This target is a STAS/SEC14 domain-containing protein from Verrucomicrobiota, a phylum of bacteria; the chain shown may be one domain of a longer protein.

Target sequence: MPYKTEWRNRGVCWTYTGTVSGEDILKSNLDIYGDERFDDLKYQIVNLLEAEKIEVSERHMQKVAHLDAAAARTNKRVRVAVVAADKDARLLHELYVKHLSDGGWTSKLFDSIESAEAWVK

The binder is a nanobody, a single antibody domain that reaches its target mainly through three loops, CDR1 to CDR3. Its residues are numbered sequentially along the chain shown.

Starting nanobody: QVQLVESGGGLVQPGGSLRLSCAASGFTADPHLYNWYRQVPGQGLEWVTSIFPDGETLYADSVKGRFTVSRDNPKSTVSLQMNSLKPEDTGVYYCMAFRPGRRRSIHWGQGTQVTVSS

Here is the predicted structure of the unmutated complex.
Amino acid sequence: MPYKTEWRNRGVCWTYTGTVSGEDILKSNLDIYGDERFDDLKYQIVNLLEAEKIEVSERHMQKVAHLDAAAARTNKRVRVAVVAADKDARLLHELYVKHLSDGGWTSKLFDSIESAEAWVK
Amino acid sequence: QVQLVESGGGLVQPGGSLRLSCAASGFTADPHLYNWYRQVPGQGLEWVTSIFPDGETLYADSVKGRFTVSRDNPKSTVSLQMNSLKPEDTGVYYCMAFRPGRRRSIHWGQGTQVTVSS
Repeated sequence: MPYKTEWRNRGVCWTYTGTVSGEDILKSNLDIYGDERFDDLKYQIVNLLEAEKIEVSERHMQKVAHLDAAAARTNKRVRVAVVAADKDARLLHELYVKHLSDGGWTSKLFDSIESAEAWVK
Repeated sequence: QVQLVESGGGLVQPGGSLRLSCAASGFTADPHLYNWYRQVPGQGLEWVTSIFPDGETLYADSVKGRFTVSRDNPKSTVSLQMNSLKPEDTGVYYCMAFRPGRRRSIHWGQGTQVTVSS
């Protein structure tokens, strides 16, 4: 399992390593919907800086965005900070934002954990 | 009014099988994403499996190869076939559905108890 989930005060951070698939991103999101802390969640940090390879299809990115759009109707106003430097991750983030539109959550791309953490606070 | 009702839980010995069913009603639109979660005593809900509108299935590593999720869209039901059950599979199993385009998009059932014990 190439991701680690860390709960924070009103936040969650995923750190991905190795080869990251669309299934991994779907599973990591599905994991938190059953947690009681989800109802009070204000932010998510998606840390891809340690990922060696990102193999996510547009179809899976659409599914991730649809999951988040549905979750947003239950838990509104979550900030999603994606942390990545890789060109492929940036392109996938653009697709995610396109499919998330009208979902109620806000997503931004950052080059560093520090800048992401500053934005979600 | 949207409702999800689980059934099929029970007591079974290790190595046994159970088939859970989730009947969905009150849904009026597009195919839904259906999910099974389970509550292990003293913990939050653990994701078990999902089946997407396009038929793609995902499984938690702990159940992969032993559990099979399926859907019957004409009957608005989702089934979970659980084989080679282990004591670690004991818990309350909940059906959950994402319902697109509605004011509330996540719906939970009431749960059904599965107990795997000698």

The site on the target is mostly helical. It offers greasy side chains (Leu26, Leu30, Phe38, Leu67, Ala70, Ala71), many basic ones (Lys27, Arg59, Lys63, Arg73), an acid at Glu23, and Tyr33, His60 and Thr74, with Gly34 in a loop. Every structure here, and every effect on binding, comes from a prediction model and not from a laboratory test. Each mutant below is compared with the incumbent, the best design so far.

What does the CDR2 loop do if three neighbors change at once, Phe52→Leu + Asp54→Thr + Glu56→Val? The triple mutant is predicted to destabilize the complex severely, so the incumbent stays. In the incumbent, Phe52 packs on the target's Leu26 and Lys63, Asp54 forms salt bridges with Arg59 and Lys63, and Glu56 bonds to His60 and Lys63, though it sits near the like-charged Glu23. The model finds no reliable placement for the mutant. Losing two acids that face basic residues probably contributes.

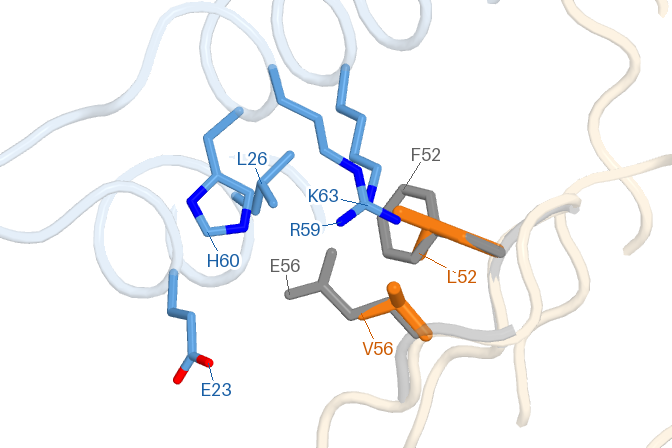
Binder substitutions Phe52→Leu and Glu56→Val, laid onto the earlier design's pose, with old side chains gray, new ones orange, and target residues Glu23, Leu26, Arg59, His60 and Lys63 blue. Each close-up shows one of several predicted models, with close polar atoms joined by dashes; the text goes by what most predictions agree on, which may be fewer bonds.

Suppose only two CDR2 positions change: Asp54→Ile + Leu58→His. Where does that lead? Binding is predicted to be greatly impaired, and the incumbent is kept. Asp54 holds its salt bridges to the target's Arg59 and Lys63, while Leu58 packs on Glu23 and Leu26. With the substitutions, the predicted pose is no longer dependable. Isoleucine has no charge to offer the two basic residues, a likely part of the loss.

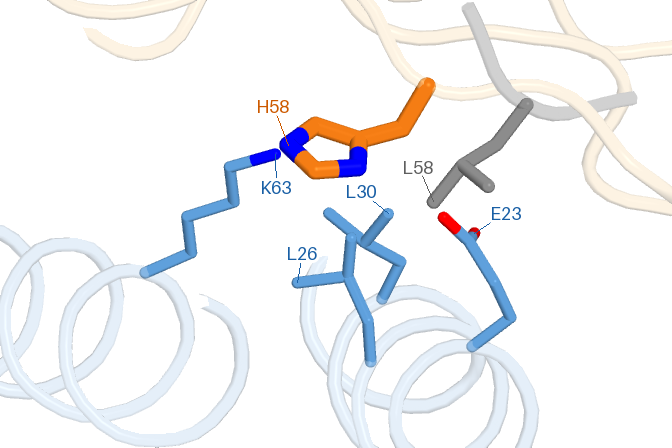
Binder substitution Leu58→His beside target residues Glu23, Leu26, Leu30 and Lys63.

Would it help to keep a ring at position 52 while changing its neighbor, as in Phe52→Tyr + Asp54→Ile? This mutant, too, is predicted to destabilize the complex by a wide margin; the incumbent remains. Phe52 had packed on the target's Leu26 and Lys63, and Asp54 had paired with Arg59 and Lys63. The model cannot place the mutant with any certainty. The missing charge at 54 is again a plausible contributor, but the pair does not show what tyrosine does by itself.

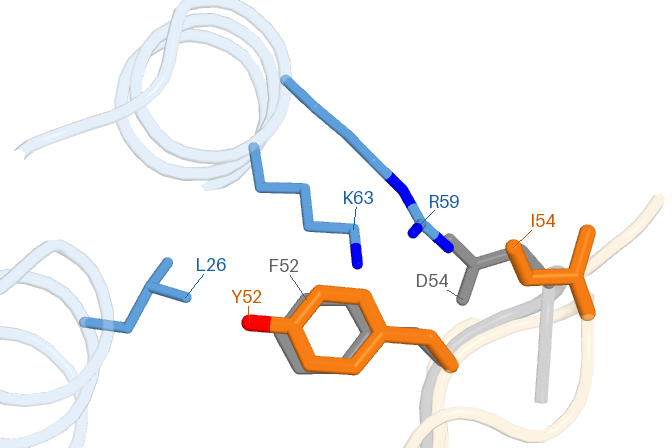
Binder substitutions Phe52→Tyr and Asp54→Ile, laid onto the earlier design's pose, near target residues Leu26, Arg59 and Lys63.

Now turn to CDR3. How much side chain is needed there, if Met96→Val + Phe98→Gly trims two residues? The trimmed mutant is predicted to impair binding heavily and is dropped. Met96 packs on the target's Tyr33, and Phe98 on Tyr33, Leu67 and Ala70. After the change no trustworthy pose remains. Glycine has no side chain to cover that greasy patch, which probably matters.

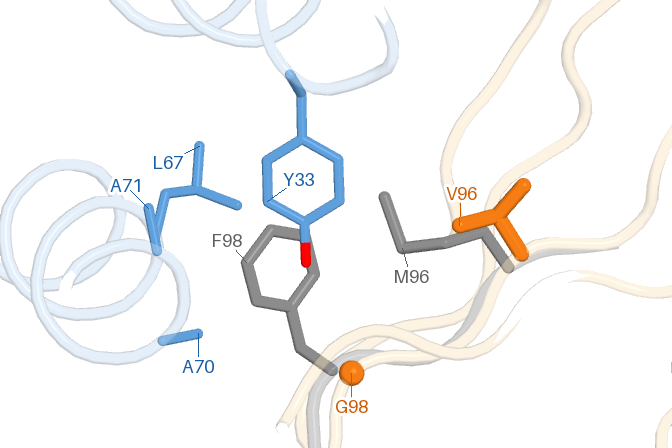
Binder substitutions Met96→Val and Phe98→Gly near target residues Tyr33, Leu67, Ala70 and Ala71.

CDR3 also carries a run of arginines. What follows from replacing two of them, Arg99→Asp + Arg103→Ser? The mutant is predicted to improve binding, and both substitutions are carried forward. The contacts hardly explain it: position 99 has no lasting contact with the target before or after, and position 103 only grazes the target's Arg73 in both designs. One possible reason is less positive charge facing a basic surface.

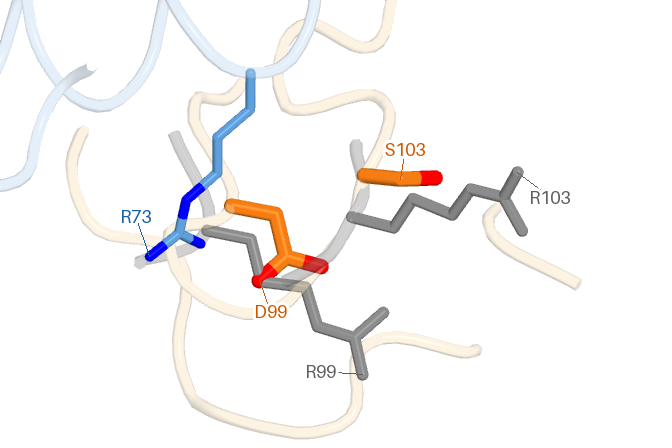
Binder substitutions Arg99→Asp and Arg103→Ser near target residue Arg73.

What if two tyrosines come in, one in CDR2 and one in CDR3, as Glu56→Tyr + Arg102→Tyr? The complex is predicted to be more stable, and this mutant becomes the incumbent. Glu56 had bonded to the target's His60 and Lys63 but lay close to Glu23, an acid like itself. Tyr56 hydrogen-bonds to both Glu23 and His60 and packs on Lys63. Removing the acid-acid clash may help. Position 102 touches Arg73 only lightly either way, and the binder's His32 now packs on the target's His66. The two substitutions are not separated.

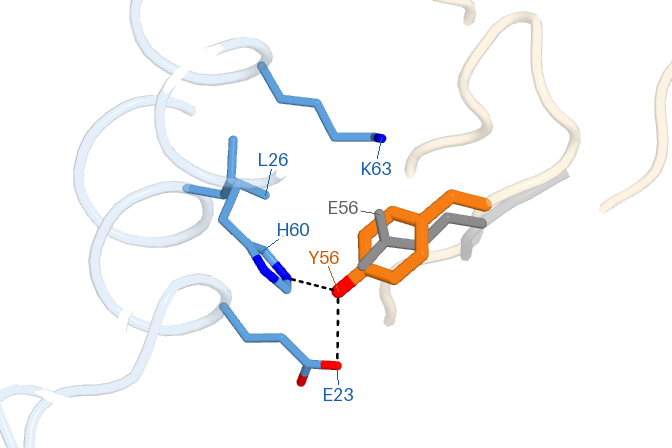
Binder substitution Glu56→Tyr near target residues Glu23, Leu26, His60 and Lys63.

Can CDR2 accept three fairly modest swaps, Ser50→Asp + Asp54→Asn + Leu58→Met? The mutant is predicted to destabilize the complex strongly, leaving the incumbent in place. Ser50 had only brushed the target's Leu30, but Asp54 had bridged to Arg59 and Lys63, and Leu58 had packed on Glu23, Leu26 and Lys27. None of this survives in a credible pose. Asparagine is close to aspartate in size but lacks its charge, a probable weakness here.

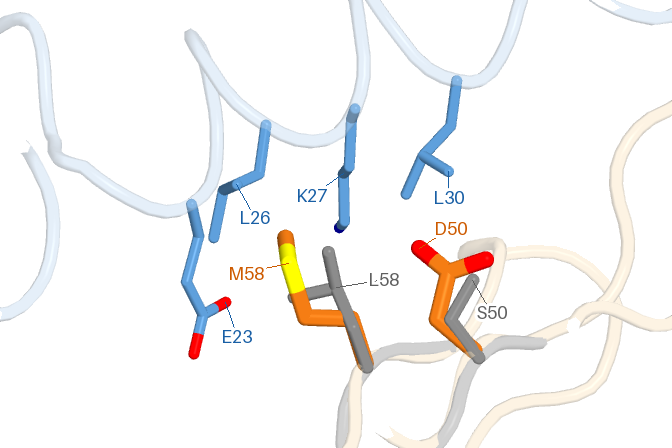
Binder substitutions Leu58→Met and Ser50→Asp, laid onto the earlier design's pose, near target residues Glu23, Leu26, Lys27 and Leu30.

And if two CDR2 side chains simply get smaller, Ser50→Gly + Phe52→Leu? Binding is predicted to suffer badly, and the incumbent holds. Leu52 still packs on the target's Lys63, as Phe52 did, while Gly50 loses the faint touch on Leu30. Elsewhere, His32 leaves His66 and Asp54 loses its salt bridge with Arg59. The smaller side chains may support the loop less well, though the direct contacts at 52 do not show it.

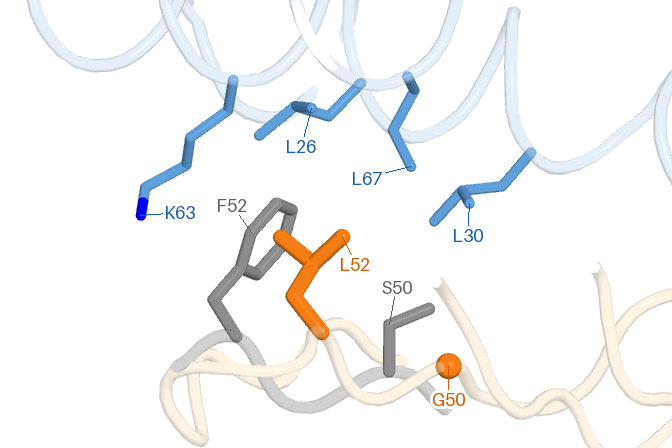
Binder substitutions Phe52→Leu and Ser50→Gly near target residues Leu26, Leu30, Lys63 and Leu67.

What becomes of a mutant with a larger greasy residue in CDR2 and a new acid in CDR3, Leu58→Phe + Ser105→Asp? It is predicted to impair binding greatly and is set aside. Phe58 keeps the packing on the target's Glu23, Leu26 and Lys27 and adds Leu30. Ser105, however, had hydrogen-bonded to the backbone of Ala70 and to Thr74, with its own backbone also bonded to Thr74; Asp105 merely skims Arg73 and Thr74. The lost hydrogen bonds are the likelier cause.

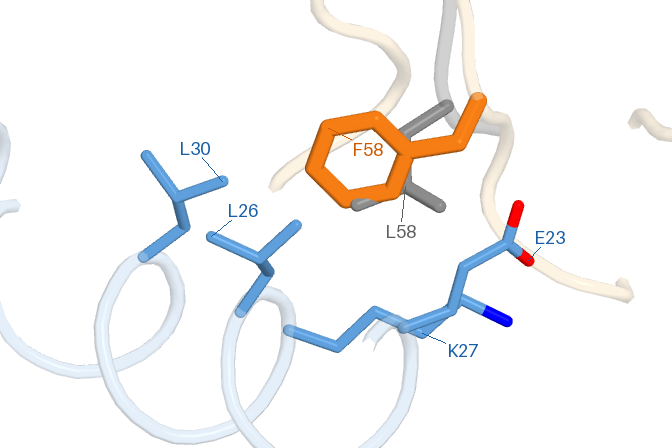
Binder substitution Leu58→Phe near target residues Glu23, Leu26, Lys27 and Leu30.

Does more polarity in both loops suit this surface, as in Phe52→Asp + Phe98→Tyr? The double mutant is predicted to be far less stable in complex, so nothing is carried forward. On paper it gains: Asp52 forms a salt bridge with the target's Lys63, and Tyr98 hydrogen-bonds to Tyr33 while packing on Tyr33, Leu67 and Ala70. But Asp54 loses its own bridge to Lys63, and Met96 no longer packs on Tyr33. The new acid seems to replace an existing charge pair, not add one.

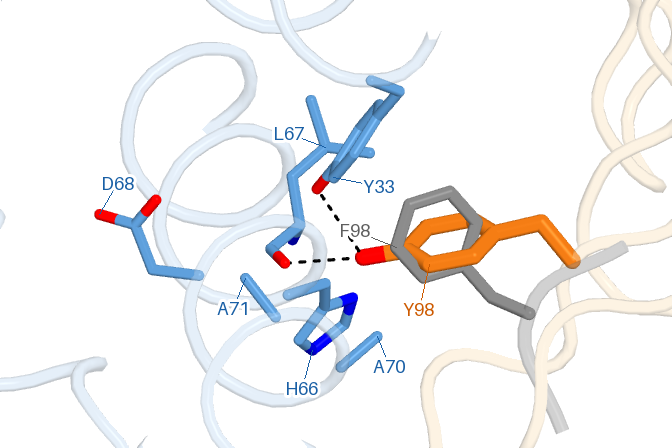
Binder substitution Phe98→Tyr near target residues Tyr33, His66, Leu67, Asp68, Ala70 and Ala71.

What does an aromatic residue do at position 99, combined with a smaller one at 52: Phe52→Leu + Asp99→Phe? The prediction is a large loss of binding, and the incumbent stands. Leu52 still packs on the target's Lys63, but residue 99 loses its backbone hydrogen bond to Arg73. Tyr37, in the framework, also gives up its bond to the backbone of Leu30 and its packing on Gly34. New packing by His32, Tyr56 and Phe98 does not compensate, perhaps because the binder has shifted on the surface.

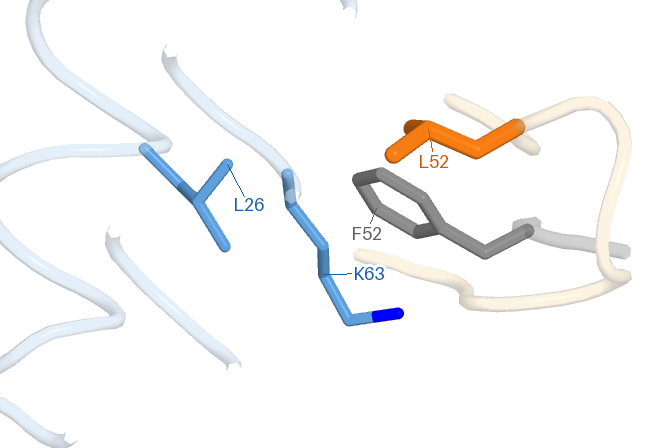
Binder substitution Phe52→Leu near target residues Leu26 and Lys63.

How does the complex respond to Phe52→Tyr + Gly101→Glu, one substitution in CDR2 and one in CDR3? The mutant is predicted to impair binding, plainly but less drastically than many others, and is not kept. Tyr52 packs on the target's Lys63 just as Phe52 did. Gly101 had made a backbone hydrogen bond to Arg73, and Glu101 has no steady contact at all. That lost bond may be the main cost.

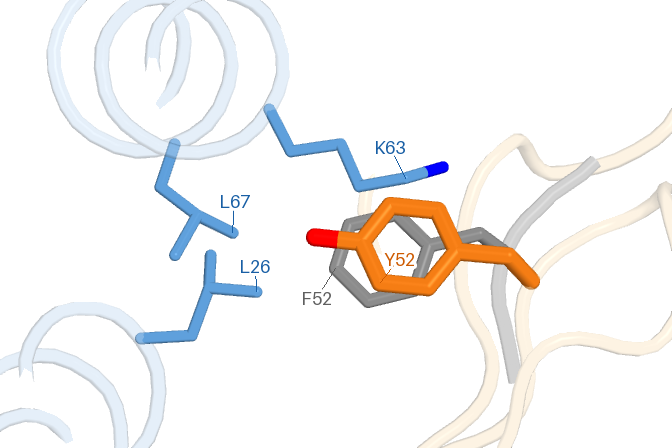
Binder substitution Phe52→Tyr near target residues Leu26, Lys63 and Leu67.

Consider three conservative changes spread over all three loops: Leu33→Ile + Phe52→Met + Ser105→Thr. Do they add up? The mutant is predicted to destabilize the complex strongly, and the incumbent stays. Yet Ile33 gains packing on the target's Leu67, Thr105 keeps the bonds to Ala70 and Thr74 and adds packing on Arg73, and Ser50 now packs on Leu30. Met52 trades Lys63 for Leu67. These contacts do not explain so large a drop.

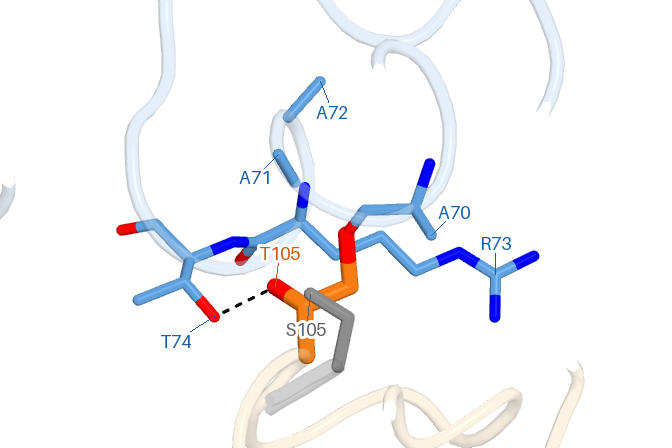
Binder substitution Ser105→Thr near target residues Ala70, Ala71, Ala72, Arg73 and Thr74.

What about a bigger ring in CDR2 with two changes late in CDR3, Phe52→Trp + Arg104→Asp + Ile106→Met? This mutant is predicted to improve binding, and all three substitutions are carried forward. Trp52 packs on the target's Leu26 as well as Lys63, and Met106 packs on Tyr33, Phe38 and Ala71, where Ile106 had made only slight contact. Position 104 just grazes Thr74 before and after, and His32 loses its packing on His66. Broader nonpolar coverage probably helps, but the shares of the three are unknown.

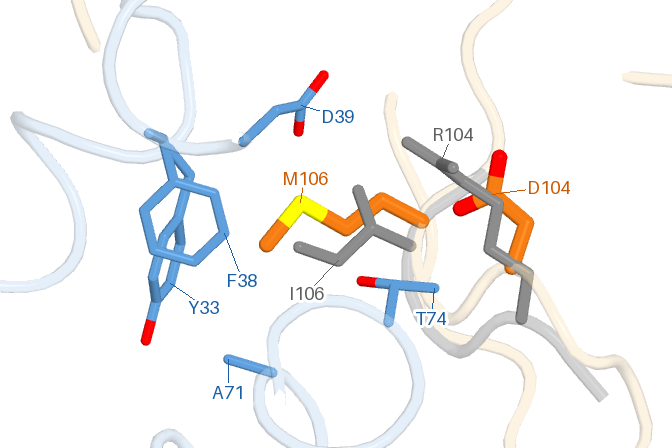
Binder substitutions Ile106→Met and Arg104→Asp near target residues Tyr33, Phe38, Asp39, Ala71 and Thr74.

Can a small polar residue stand in for the CDR2 tyrosine, in Tyr56→Asn + Gly101→Glu? Binding is predicted to weaken, a clear loss but not among the largest, so the incumbent remains. Tyr56 had bonded to the target's Glu23 and His60 and packed on Lys63; Asn56 only brushes Arg59 and Lys63. Asp54 loses its bridge to Lys63, Glu101 makes no steady contact, and Trp108 gains packing on Tyr33. Asparagine's smaller size and missing ring probably account for some of this.

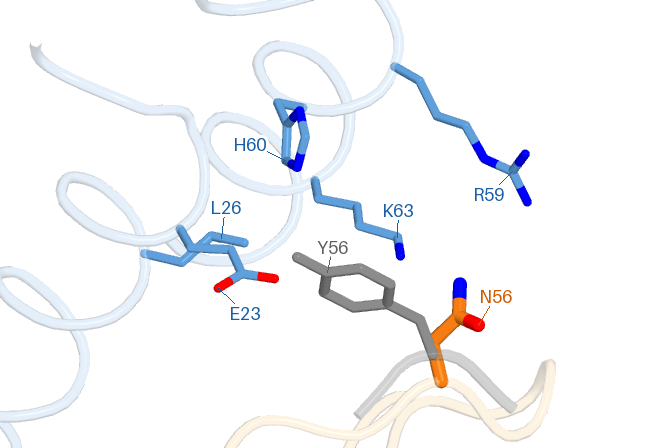
Binder substitution Tyr56→Asn near target residues Glu23, Leu26, Arg59, His60 and Lys63.

Is the tryptophan's place open to a polar chain, as in Trp52→Gln + Ser103→Thr? The mutant is predicted to destabilize the complex by a large amount and is rejected. Trp52 had packed on the target's Leu26 and Lys63, whereas Gln52 scarcely reaches Lys63. The binder's Lys64 also ends up near Lys27, a like charge. New contacts from Gly101 and Met106 do not make up for this. Glutamine lacks the broad nonpolar face of tryptophan, a reasonable partial explanation.

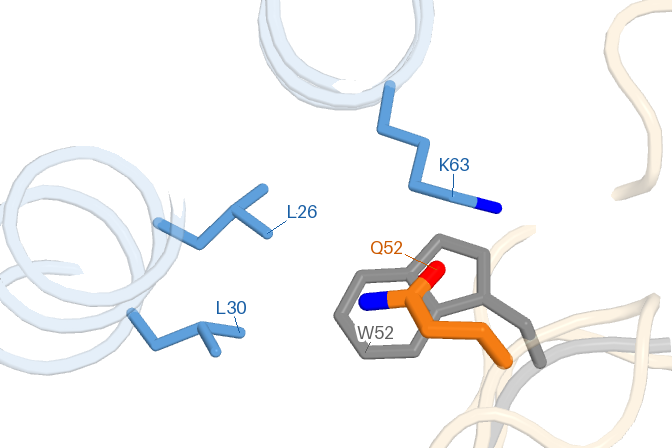
Binder substitution Trp52→Gln near target residues Leu26, Leu30 and Lys63.

Finally, what do three CDR2 and CDR3 changes bring together: Leu58→Phe + Ser105→Gln + Met106→Leu? The outcome is a strongly impaired predicted binding, and the incumbent is retained. Phe58 again adds the target's Leu30 to its packing, but Gln105 loses the bonds to Ala70 and Thr74, Leu106 no longer packs on Ala71, and Tyr59 and Asp61 both let go of Lys27. The lost polar contacts likely outweigh the extra greasy one.

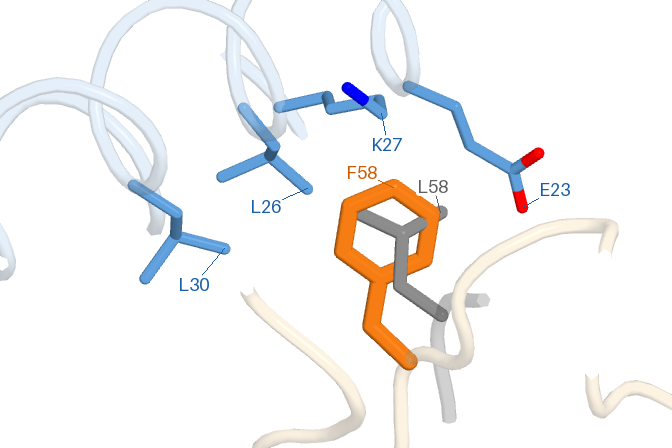
Binder substitution Leu58→Phe near target residues Glu23, Leu26, Lys27 and Leu30.

The overall best design is therefore the mutant that brought in Trp52, Asp104 and Met106, on top of Asp99, Ser103, Tyr56 and Tyr102. It is predicted to bind far better than the starting nanobody.

Final nanobody: QVQLVESGGGLVQPGGSLRLSCAASGFTADPHLYNWYRQVPGQGLEWVTSIWPDGYTLYADSVKGRFTVSRDNPKSTVSLQMNSLKPEDTGVYYCMAFDPGYSDSMHWGQGTQVTVSS

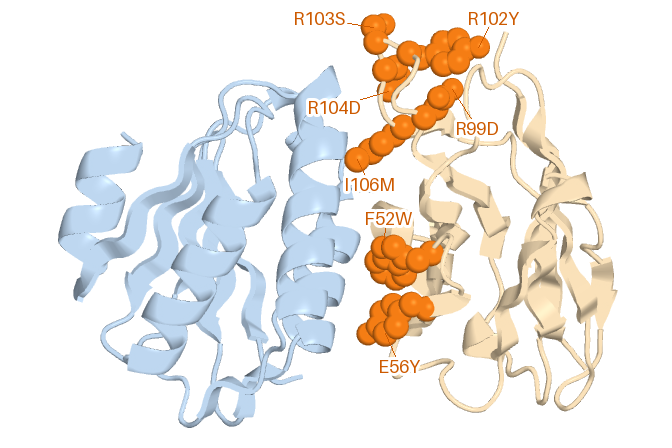
The whole final complex, with the target pale blue, the binder pale orange, and the side chains that differ from the start shown as orange spheres.

What, then, does this target want from a binder? The predictions favor a broad aromatic at position 52, over Leu26 and Lys63. Tryptophan appears in the best design and phenylalanine served before it, while leucine, methionine, tyrosine, aspartate and glutamine all appear only in losing mutants. They favor an acid at 54 facing Arg59 and Lys63, since threonine, isoleucine and asparagine each came with a large loss. Tyrosine suits 56, between Glu23, His60 and Lys63, and leucine suits 58, where even a phenylalanine with more contacts did not win.

In CDR3, the predictions favor Met96, Phe98 and Met106 against the greasy patch around Tyr33, and a small serine at 105 bonding to Ala70 and Thr74. Close to Arg73, they favor fewer arginines and an unchanged Gly101. The framework contacts of Tyr37, Leu45, Trp47, Tyr59, Asp61 and Trp108 were never altered directly, so their importance is inferred only from the poses.

What to avoid, on these predictions, is uncharged residues at 54, small or polar ones at 52, and extra positive charge facing the basic surface. Every mutant combined at least two substitutions, so each of these lessons is a lead to test one residue at a time, not a settled rule.